The target is a DUF309 domain-containing protein from Nautiliaceae, possibly a single domain of it.

Target sequence: MNEFEKYKQYIINGQYFEAHEVLEEVWQELRKTDDEIQWAYKGLINAAVAMELKKRKRKEEVYKMVWGNFEKYRKFYELSEEIKKTAEFAEKYKPF

Starting nanobody, numbered sequentially along the chain: EVQLVESGGGLVQAGGSLRLSCVASGIDDGFDSQAWYRQPPGNERDWVATITPRRIYYADSVKGRFTVSRDNAKNTLYLQMNSLEPEDTATYYCWDLFEQIWGQGTLVTVSS

Backbone model:
């Protein structure tokens, strides 16, 4: 099961912290490179973080701002069909 | 409300050491991912290091010289900086991945 399948499964289970972790590990290495796919990972991480912040009962303004960072990277979700589908999945869990 | 406050910056000679602290308040469940960044005068903010529950990551420019640690009982993130060089001169910021907030920063000046 690749990292995007794990991410989606964790989100289905309400395990948003774990969803962010699985992509975070890949992103920390990608950020050392010039590969623009790193921004797609960062966006998906931010979606999971926004979901987790709502679960932790943070103020709506906080997780709305973090979700805005998911939306900021929207053009990078077109870099692969798998990432595009993963972003569409995450959109269904928008925490507001 | 979550807040981050950095401290420990100052003037130090090249080759010297300095320890920075970042105290977090308003975080209840212990450990999240946090990072150190720095902004040299007239430049963009650069990533320095990240600590997650599982691993610590360092930028190549600081690896071997800087060490990140965390005291969960005090909600405090540390950056131990050794073998400082003038190029390390910057305002150092801590960053919380989940709350996506910055501290106000602490200035480190390394003189030759």
């Amino acid at each position: 099961m690749n990292e995007f399948e794990k991410y989606k499964q964790y989100i289905i289970n309400g395990q948003y912290f774990e969803a962010h972790e699985v992509l975070e590990e890949v992103w920390q290495e990608l950020r050392k490179t010039d590969d623009e796919i790193q921004w797609a990972y960062k966006g998906l991480i931010n979606a999971a973080v926004a979901m987790e912040l709502k679960k932790r009962k943070r103020k709506e303004e906080v997780y709305k701002m973090v979700w805005g960072n998911f939306e900021k990277y929207r053009k990078f979700y077109e870099l692969s069909e798998e990432i595009k589908k993963t972003a569409e999945f995450a959109e269904k869990y928008k925490p507001f | 409300e979550v807040q981050l406050v950095e401290s420990g910056g100052g003037l130090v000679q090249a080759g010297g050491s300095l320890r920075l602290s970042c105290v977090a308040s308003g975080i209840d469940d212990g450990f999240d991912s946090q990072a150190w960044y720095r902004q040299p005068p007239g430049n963009e903010r650069d990533w320095v290091a990240t600590i997650t529950p599982r691993r610590i990551y360092y930028a190549d420019s600081v690896k071997g010289r800087f060490t990140v640690s965390r005291d969960n009982a005090k909600n405090t993130l540390y950056l131990q900086m050794n073998s400082l060089e003038p190029e390390d001169t910057a305002t150092y910021y801590c960053w919380d991945l989940f709350e996506q907030i910055w501290g106000q920063g602490t200035l480190v000046t390394v003189s030759s």

Every structure and binding outcome here comes from prediction, and none from measurement.

Q: The binder's Thr50 and Tyr57, in CDR2, both rest against target Gln28. Is it true that Thr50Val with Tyr57Asn would impair recognition?

A: True, predicted recognition is badly impaired, and the starting sequence remains the working design. No reliable complex emerges. Losing a hydroxyl or an aromatic ring beside target Gln28 could be responsible.

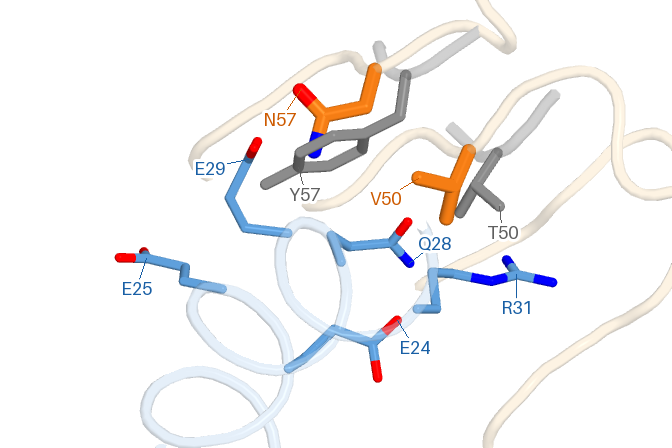
Thr50Val and Tyr57Asn near target Glu24, Gln28 and Arg31, with old side chains gray, new ones orange and target residues blue. Throughout, dashed lines are the polar contacts of just the one model drawn; the description keeps to bonds found in a majority of the models.

Q: Binder Asp32 forms a salt bridge with target Arg56, while binder Thr50 meets target Gln28 and binder Arg55 has no steady partner. Any benefit from Asp32Glu, Thr50Lys and Arg55Glu?

A: None. The set is a predicted liability and is dropped. Its placement is too uncertain to show which change is at fault.

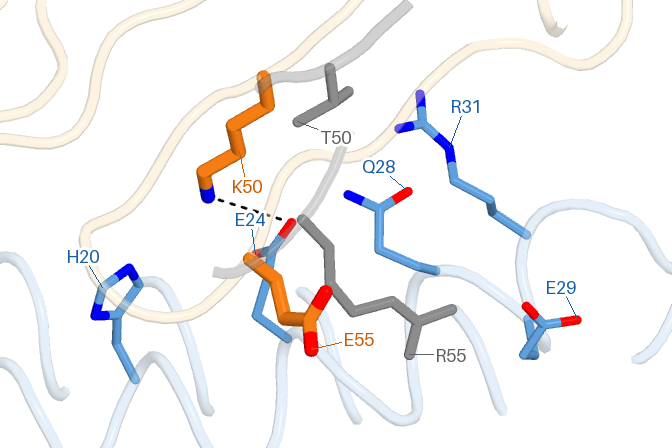
Thr50Lys and Arg55Glu near target Glu24, Gln28 and Arg31.

Q: In CDR3, Leu97 grazes target His20, Glu24 and Val49, and Phe98 nestles among target Phe17, His20, Val49, Glu52 and Arg56. Does the Leu97Met, Phe98Trp variant hold on more tightly?

A: Seemingly not; its modelled grip loosens greatly, and it is discarded. No dependable pose results. Tryptophan may be too bulky for this site, though methionine could share the blame.

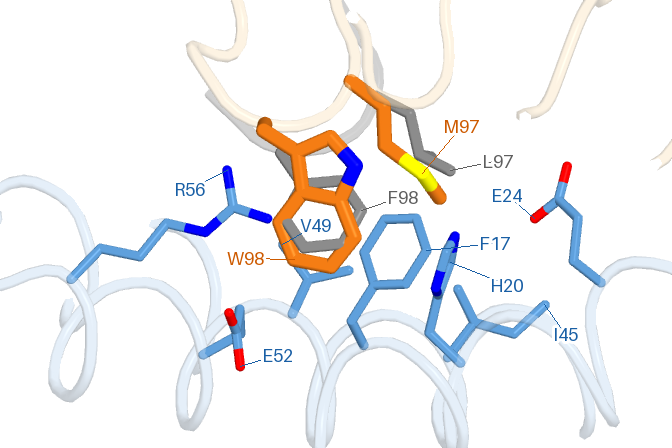
Leu97Met and Phe98Trp near target Phe17, His20, Val49 and Arg56.

Q: In CDR1, Phe31 makes no lasting contact and Asp32 pairs with target Arg56. Would Phe31Tyr with Asp32Tyr impair recognition?

A: No, predicted recognition improves, and both join the working design. Tyr31 lies against target Phe17 and makes a backbone hydrogen bond to target Arg56, while Tyr32 only brushes that phenylalanine. Elsewhere, binder Asp60 gains a salt bridge to target Lys32, and binder Gln100 loses its hydrogen bond to target Asn46. Aromatic packing may outweigh the lost Asp32 salt bridge, but neither change can be credited alone.

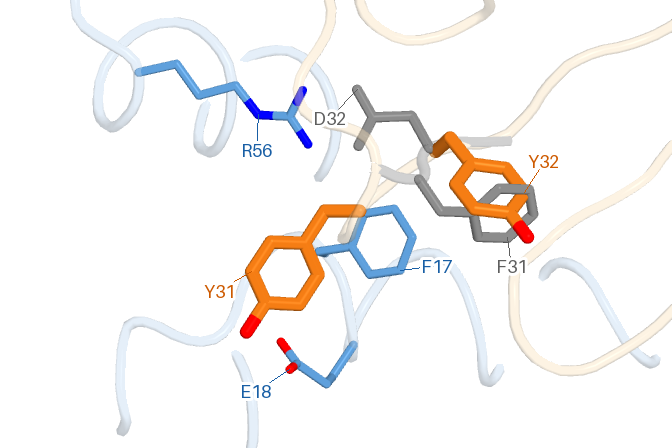
Phe31Tyr and Asp32Tyr near target Phe17 and Arg56, with the old binder laid onto the new pose.

Q: The binder's Glu99 makes a salt bridge with target Arg58. Is there anything to gain from Glu99Asn?

A: Yes, a predicted benefit, and the change is kept. Asn99 and the backbone of binder Phe98 both hydrogen-bond to target Arg58. Binder Gln100 trades target Met65 for Leu53 and Val62, while binder Tyr37 loses its hydrogen bond to target Arg31. The shorter, neutral side chain may let CDR3 settle more snugly.

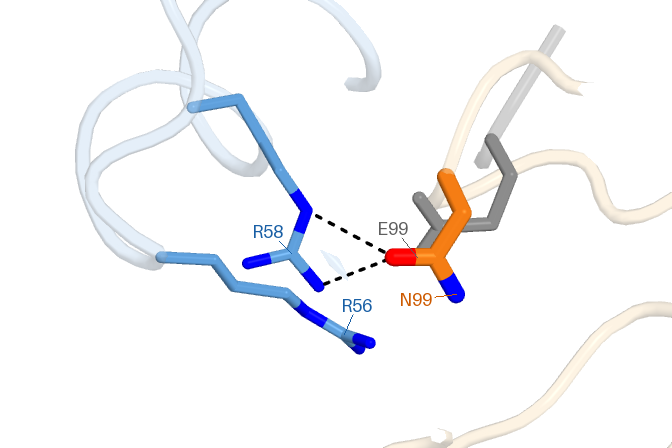
Glu99Asn beside target Arg56 and Arg58.

Q: Binder Leu97 now sits against target Val49. Does the Leu97Arg variant hold on more tightly?

A: Seemingly not; its predicted grip stays similar, so leucine remains. Arginine keeps the contact with target Val49, hydrogen-bonds to His20 and forms a salt bridge with Glu24. The cost of pulling charged groups out of water may cancel these gains.

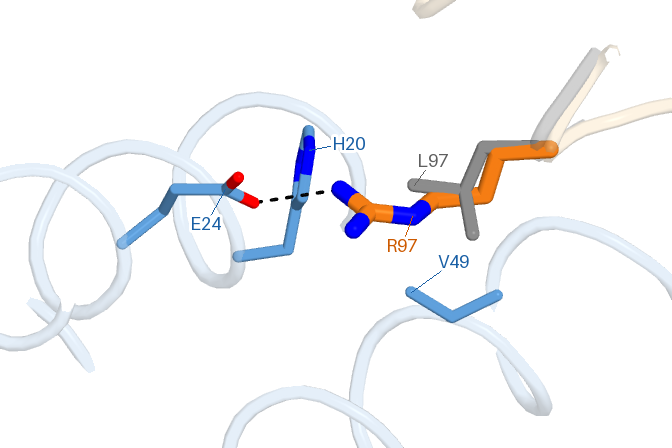
Leu97Arg beside target His20, Glu24 and Val49.

Q: Binder Tyr32 only skims target Phe17. True or false: Tyr32Phe would impair recognition?

A: True, predicted recognition suffers severely, and tyrosine stays. Removing just the hydroxyl leaves no credible pose, which so slight a contact does not explain.

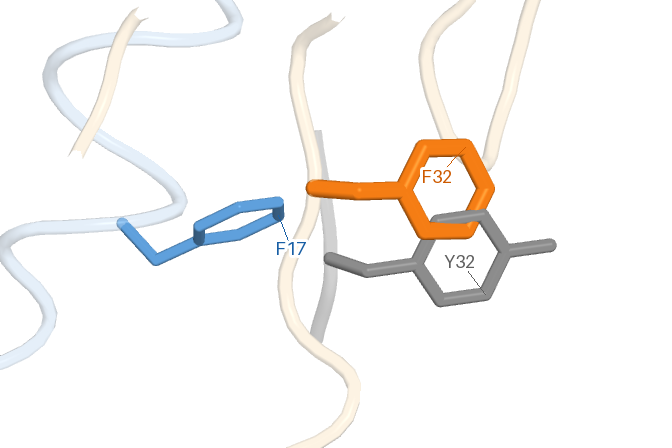
Tyr32Phe beside target Phe17.

Q: Binder Leu97 contacts target Val49, and binder Asn99 hydrogen-bonds to target Arg58. Any binding benefit from Leu97Phe with Asn99Leu?

A: None. The pair is a major predicted liability and is set aside. The binder finds no settled position. Leucine's side chain cannot accept a hydrogen bond from target Arg58, and phenylalanine may crowd position 97.

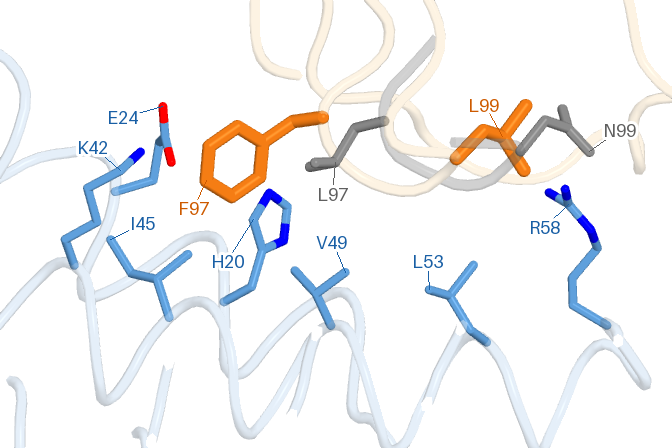
Leu97Phe and Asn99Leu near target Glu24, Val49 and Arg58.

Q: In CDR2, Thr52 grazes target Glu21, Arg55 now pairs with target Glu25, and Tyr57 lies across target Glu24 and Gln28. Do Thr52Met, Arg55His and Tyr57Lys tighten the hold?

A: Seemingly not; the computed grip is far looser, and the working design stands. No trustworthy complex forms. Mostly uncharged, histidine is probably a poor partner for target Glu25, and lysine lacks tyrosine's flat packing surface.

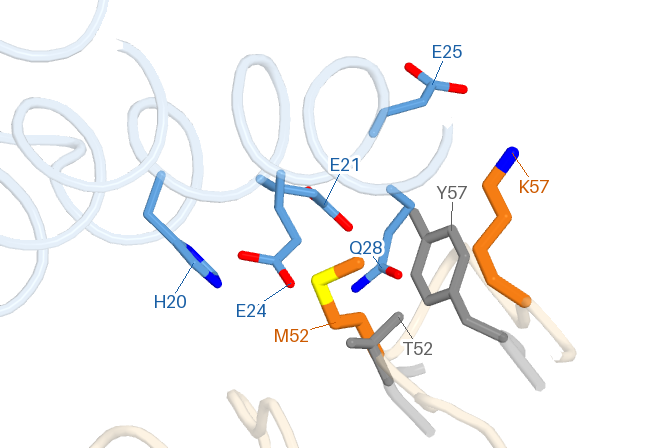
Thr52Met and Tyr57Lys near target Glu21, Glu24 and Gln28.

Q: Binder Gly30 has no steady partner, Ser33 brushes target His20, and Leu97 meets target Val49. Is it true that Gly30Glu, Ser33Tyr and Leu97Arg would impair recognition?

A: Not true; predicted recognition improves greatly, and all three enter the working design. Tyr33 leans on target Glu24 and hydrogen-bonds to it. Arg97 forms a salt bridge with the same glutamate, hydrogen-bonds to target His20 and covers Val49. Since Leu97Arg alone made little difference, Tyr33 and Arg97 may cooperate, although Glu30 could contribute despite making no lasting contact.

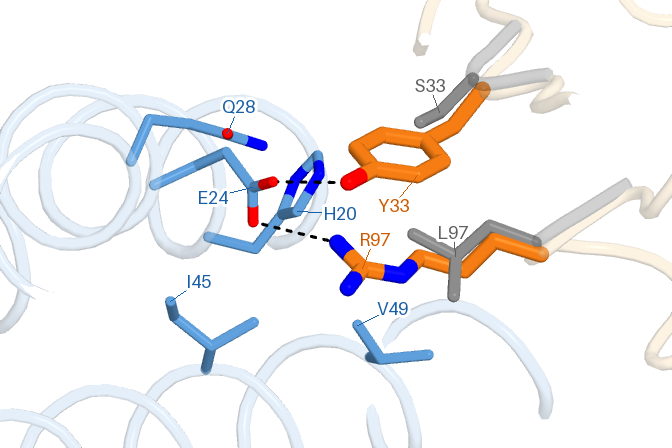
Ser33Tyr and Leu97Arg near target His20, Glu24 and Val49.

Q: Binder Tyr33 engages target Glu24, and binder Phe98 touches target Phe17, His20, Val49, Glu52, Leu53 and Arg56. Does binding benefit from Tyr33Ser with Phe98Gln?

A: No, they are a heavy predicted liability, and both rings stay. The model yields no convincing arrangement. Serine is probably too short to replace Tyr33, and polar glutamine seems ill suited to a partly hydrophobic site.

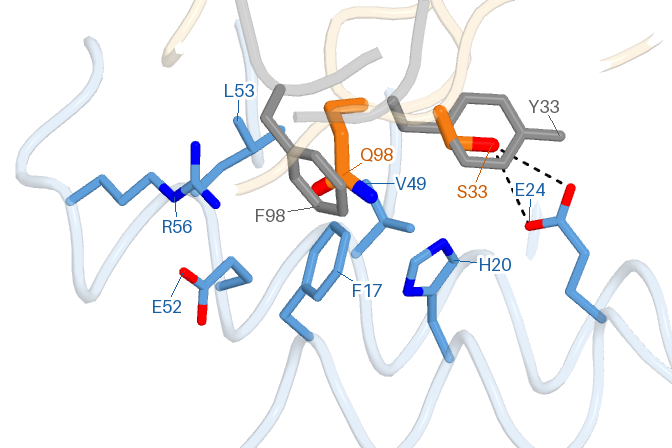
Tyr33Ser and Phe98Gln near target Phe17, Glu24 and Val49.

Q: Binder Tyr32 still just grazes target Phe17. Does the Tyr32Ile variant grip more tightly?

A: Seemingly not; its predicted hold weakens sharply, and it is dropped. Isoleucine grazes the same residue, while binder Pro53 gains contact with target Phe17 and binder Asp60 loses packing against target Lys32. These small shifts hardly explain the result. As phenylalanine also fares badly, tyrosine's hydroxyl may help shape the binder's loop.

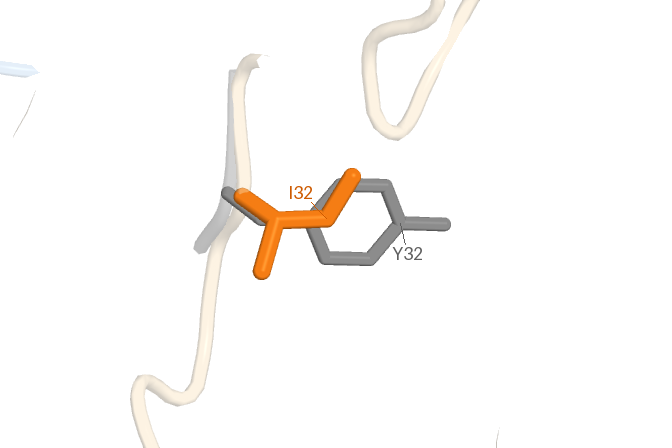
Tyr32Ile, with no target residue near enough to be drawn.

Q: Binder Arg97 engages target His20, Glu24 and Val49. Would Arg97Glu impair recognition?

A: Yes, predicted recognition is greatly impaired, so arginine stays. Glutamate keeps the contact with target Val49 but loses the hydrogen bond and salt bridge. Because neutral leucine was tolerated earlier, repulsion from target Glu24 probably adds to the damage.

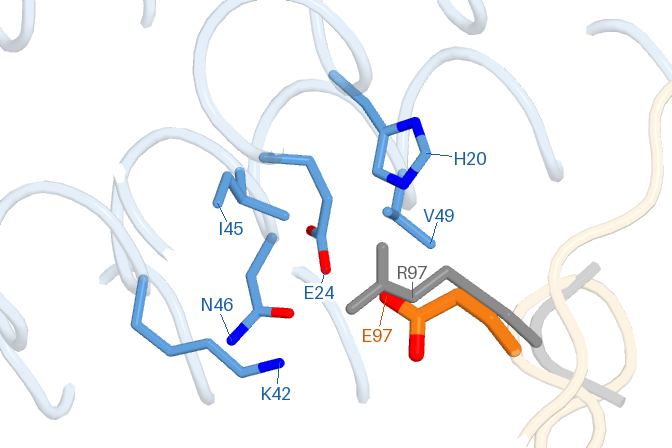
Arg97Glu near target His20, Glu24 and Val49.

Q: The ring of binder Phe98 fills the site around target Phe17, His20 and Val49. Any benefit from Phe98Leu?

A: None. It is a serious predicted liability and is not kept. No reliable pose is found. Hydrophobicity alone seems insufficient here, and the ring's size and flatness probably matter.

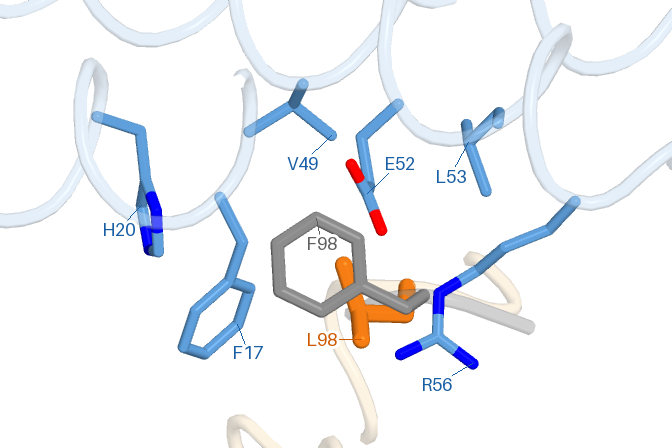
Phe98Leu near target Phe17, His20, Val49 and Leu53.

Q: Binder Tyr31 engages target Phe17 and Arg56, Tyr32 skims target Phe17, and Phe98 occupies its site alongside. Does a variant with Tyr31Phe, Tyr32Leu and Phe98Leu hold on more tightly?

A: Seemingly not; its modelled grip slackens markedly, leaving the working design unchanged. Phe31 touches target Phe17, His20 and Arg56 but lacks the backbone hydrogen bond. Leu32 has no steady partner, Leu98 reaches only target Leu53, and binder Asp29 loses its salt bridge to target Arg56. Phe98Leu is harmful alone and could account for much of this.

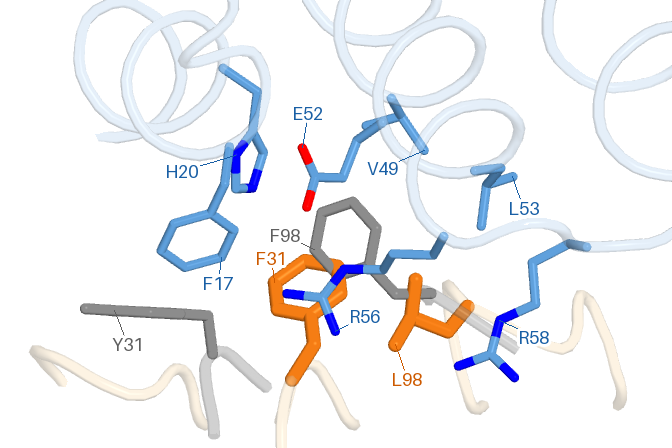
Tyr31Phe and Phe98Leu near target Phe17, His20, Leu53 and Arg56.

Q: Binder Thr52 and Tyr58 lightly touch target Glu21 and Lys32 respectively, while binder Phe98 packs broadly around target Phe17 and Val49. Is it true that Thr52Ser, Tyr58Met and Phe98Leu would impair recognition?

A: True, predicted recognition falls steeply, and the changes are dropped. Ser52 and Met58 keep the same faint contacts, but Leu98 retains only target Phe17. Binder Asp29 loses its salt bridge to target Arg58, and binder Tyr31 its backbone bond to target Arg56. The missing ring at 98 is again the likeliest cause.

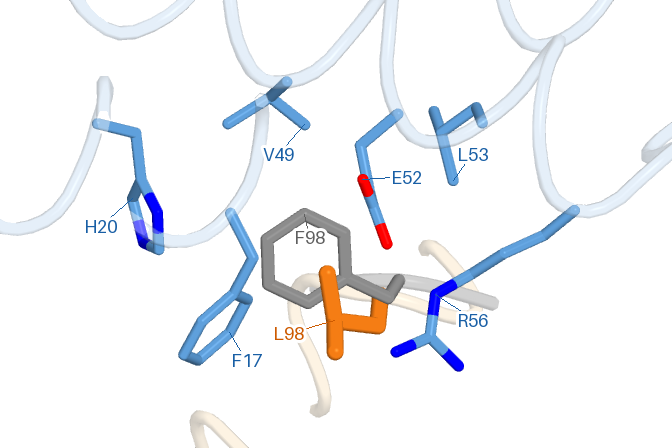
Phe98Leu near target Phe17, His20, Val49 and Arg56.

The best design overall, predicted to bind far better than the start, carries Gly30Glu, Phe31Tyr, Asp32Tyr, Ser33Tyr, Leu97Arg and Glu99Asn: EVQLVESGGGLVQAGGSLRLSCVASGIDDEYYYQAWYRQPPGNERDWVATITPRRIYYADSVKGRFTVSRDNAKNTLYLQMNSLEPEDTATYYCWDRFNQIWGQGTLVTVSS

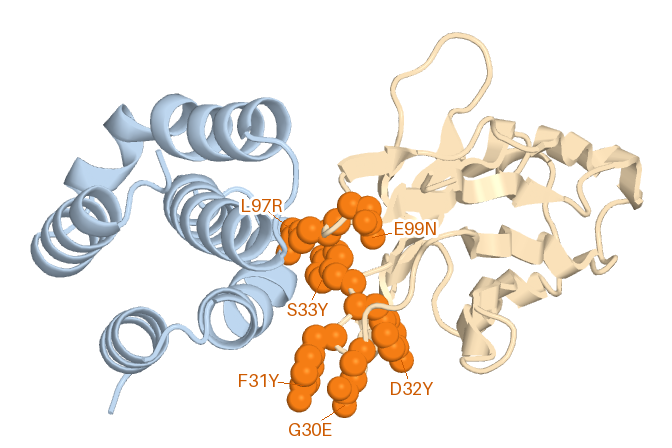
The final complex, with the target pale blue, the binder pale orange and side chains that differ from the start as orange spheres.

For this target, the predictions favor a CDR3 anchored by Phe98 against target Phe17, His20, Val49 and Leu53. They favor binder Arg97 together with Tyr33 at target Glu24, a short polar Asn99 at target Arg58, and tyrosines at binder positions 31 and 32 near target Phe17. Around this core, binder Asp29 pairs with target Arg56 and Arg58, binder Arg55 with target Glu25, and binder Asp60 with target Lys32. Binder Trp47 and Tyr57 cover target Gln28, and binder Gln100 rests on target Leu53, Val62 and Val66.

The predictions disfavor negative charge at binder position 97, leucine at 98, and replacing Tyr32 with a purely hydrophobic residue. Tryptophan or glutamine at 98, leucine at 99 and losing the ring at 57 also look risky, though each appears only alongside other changes.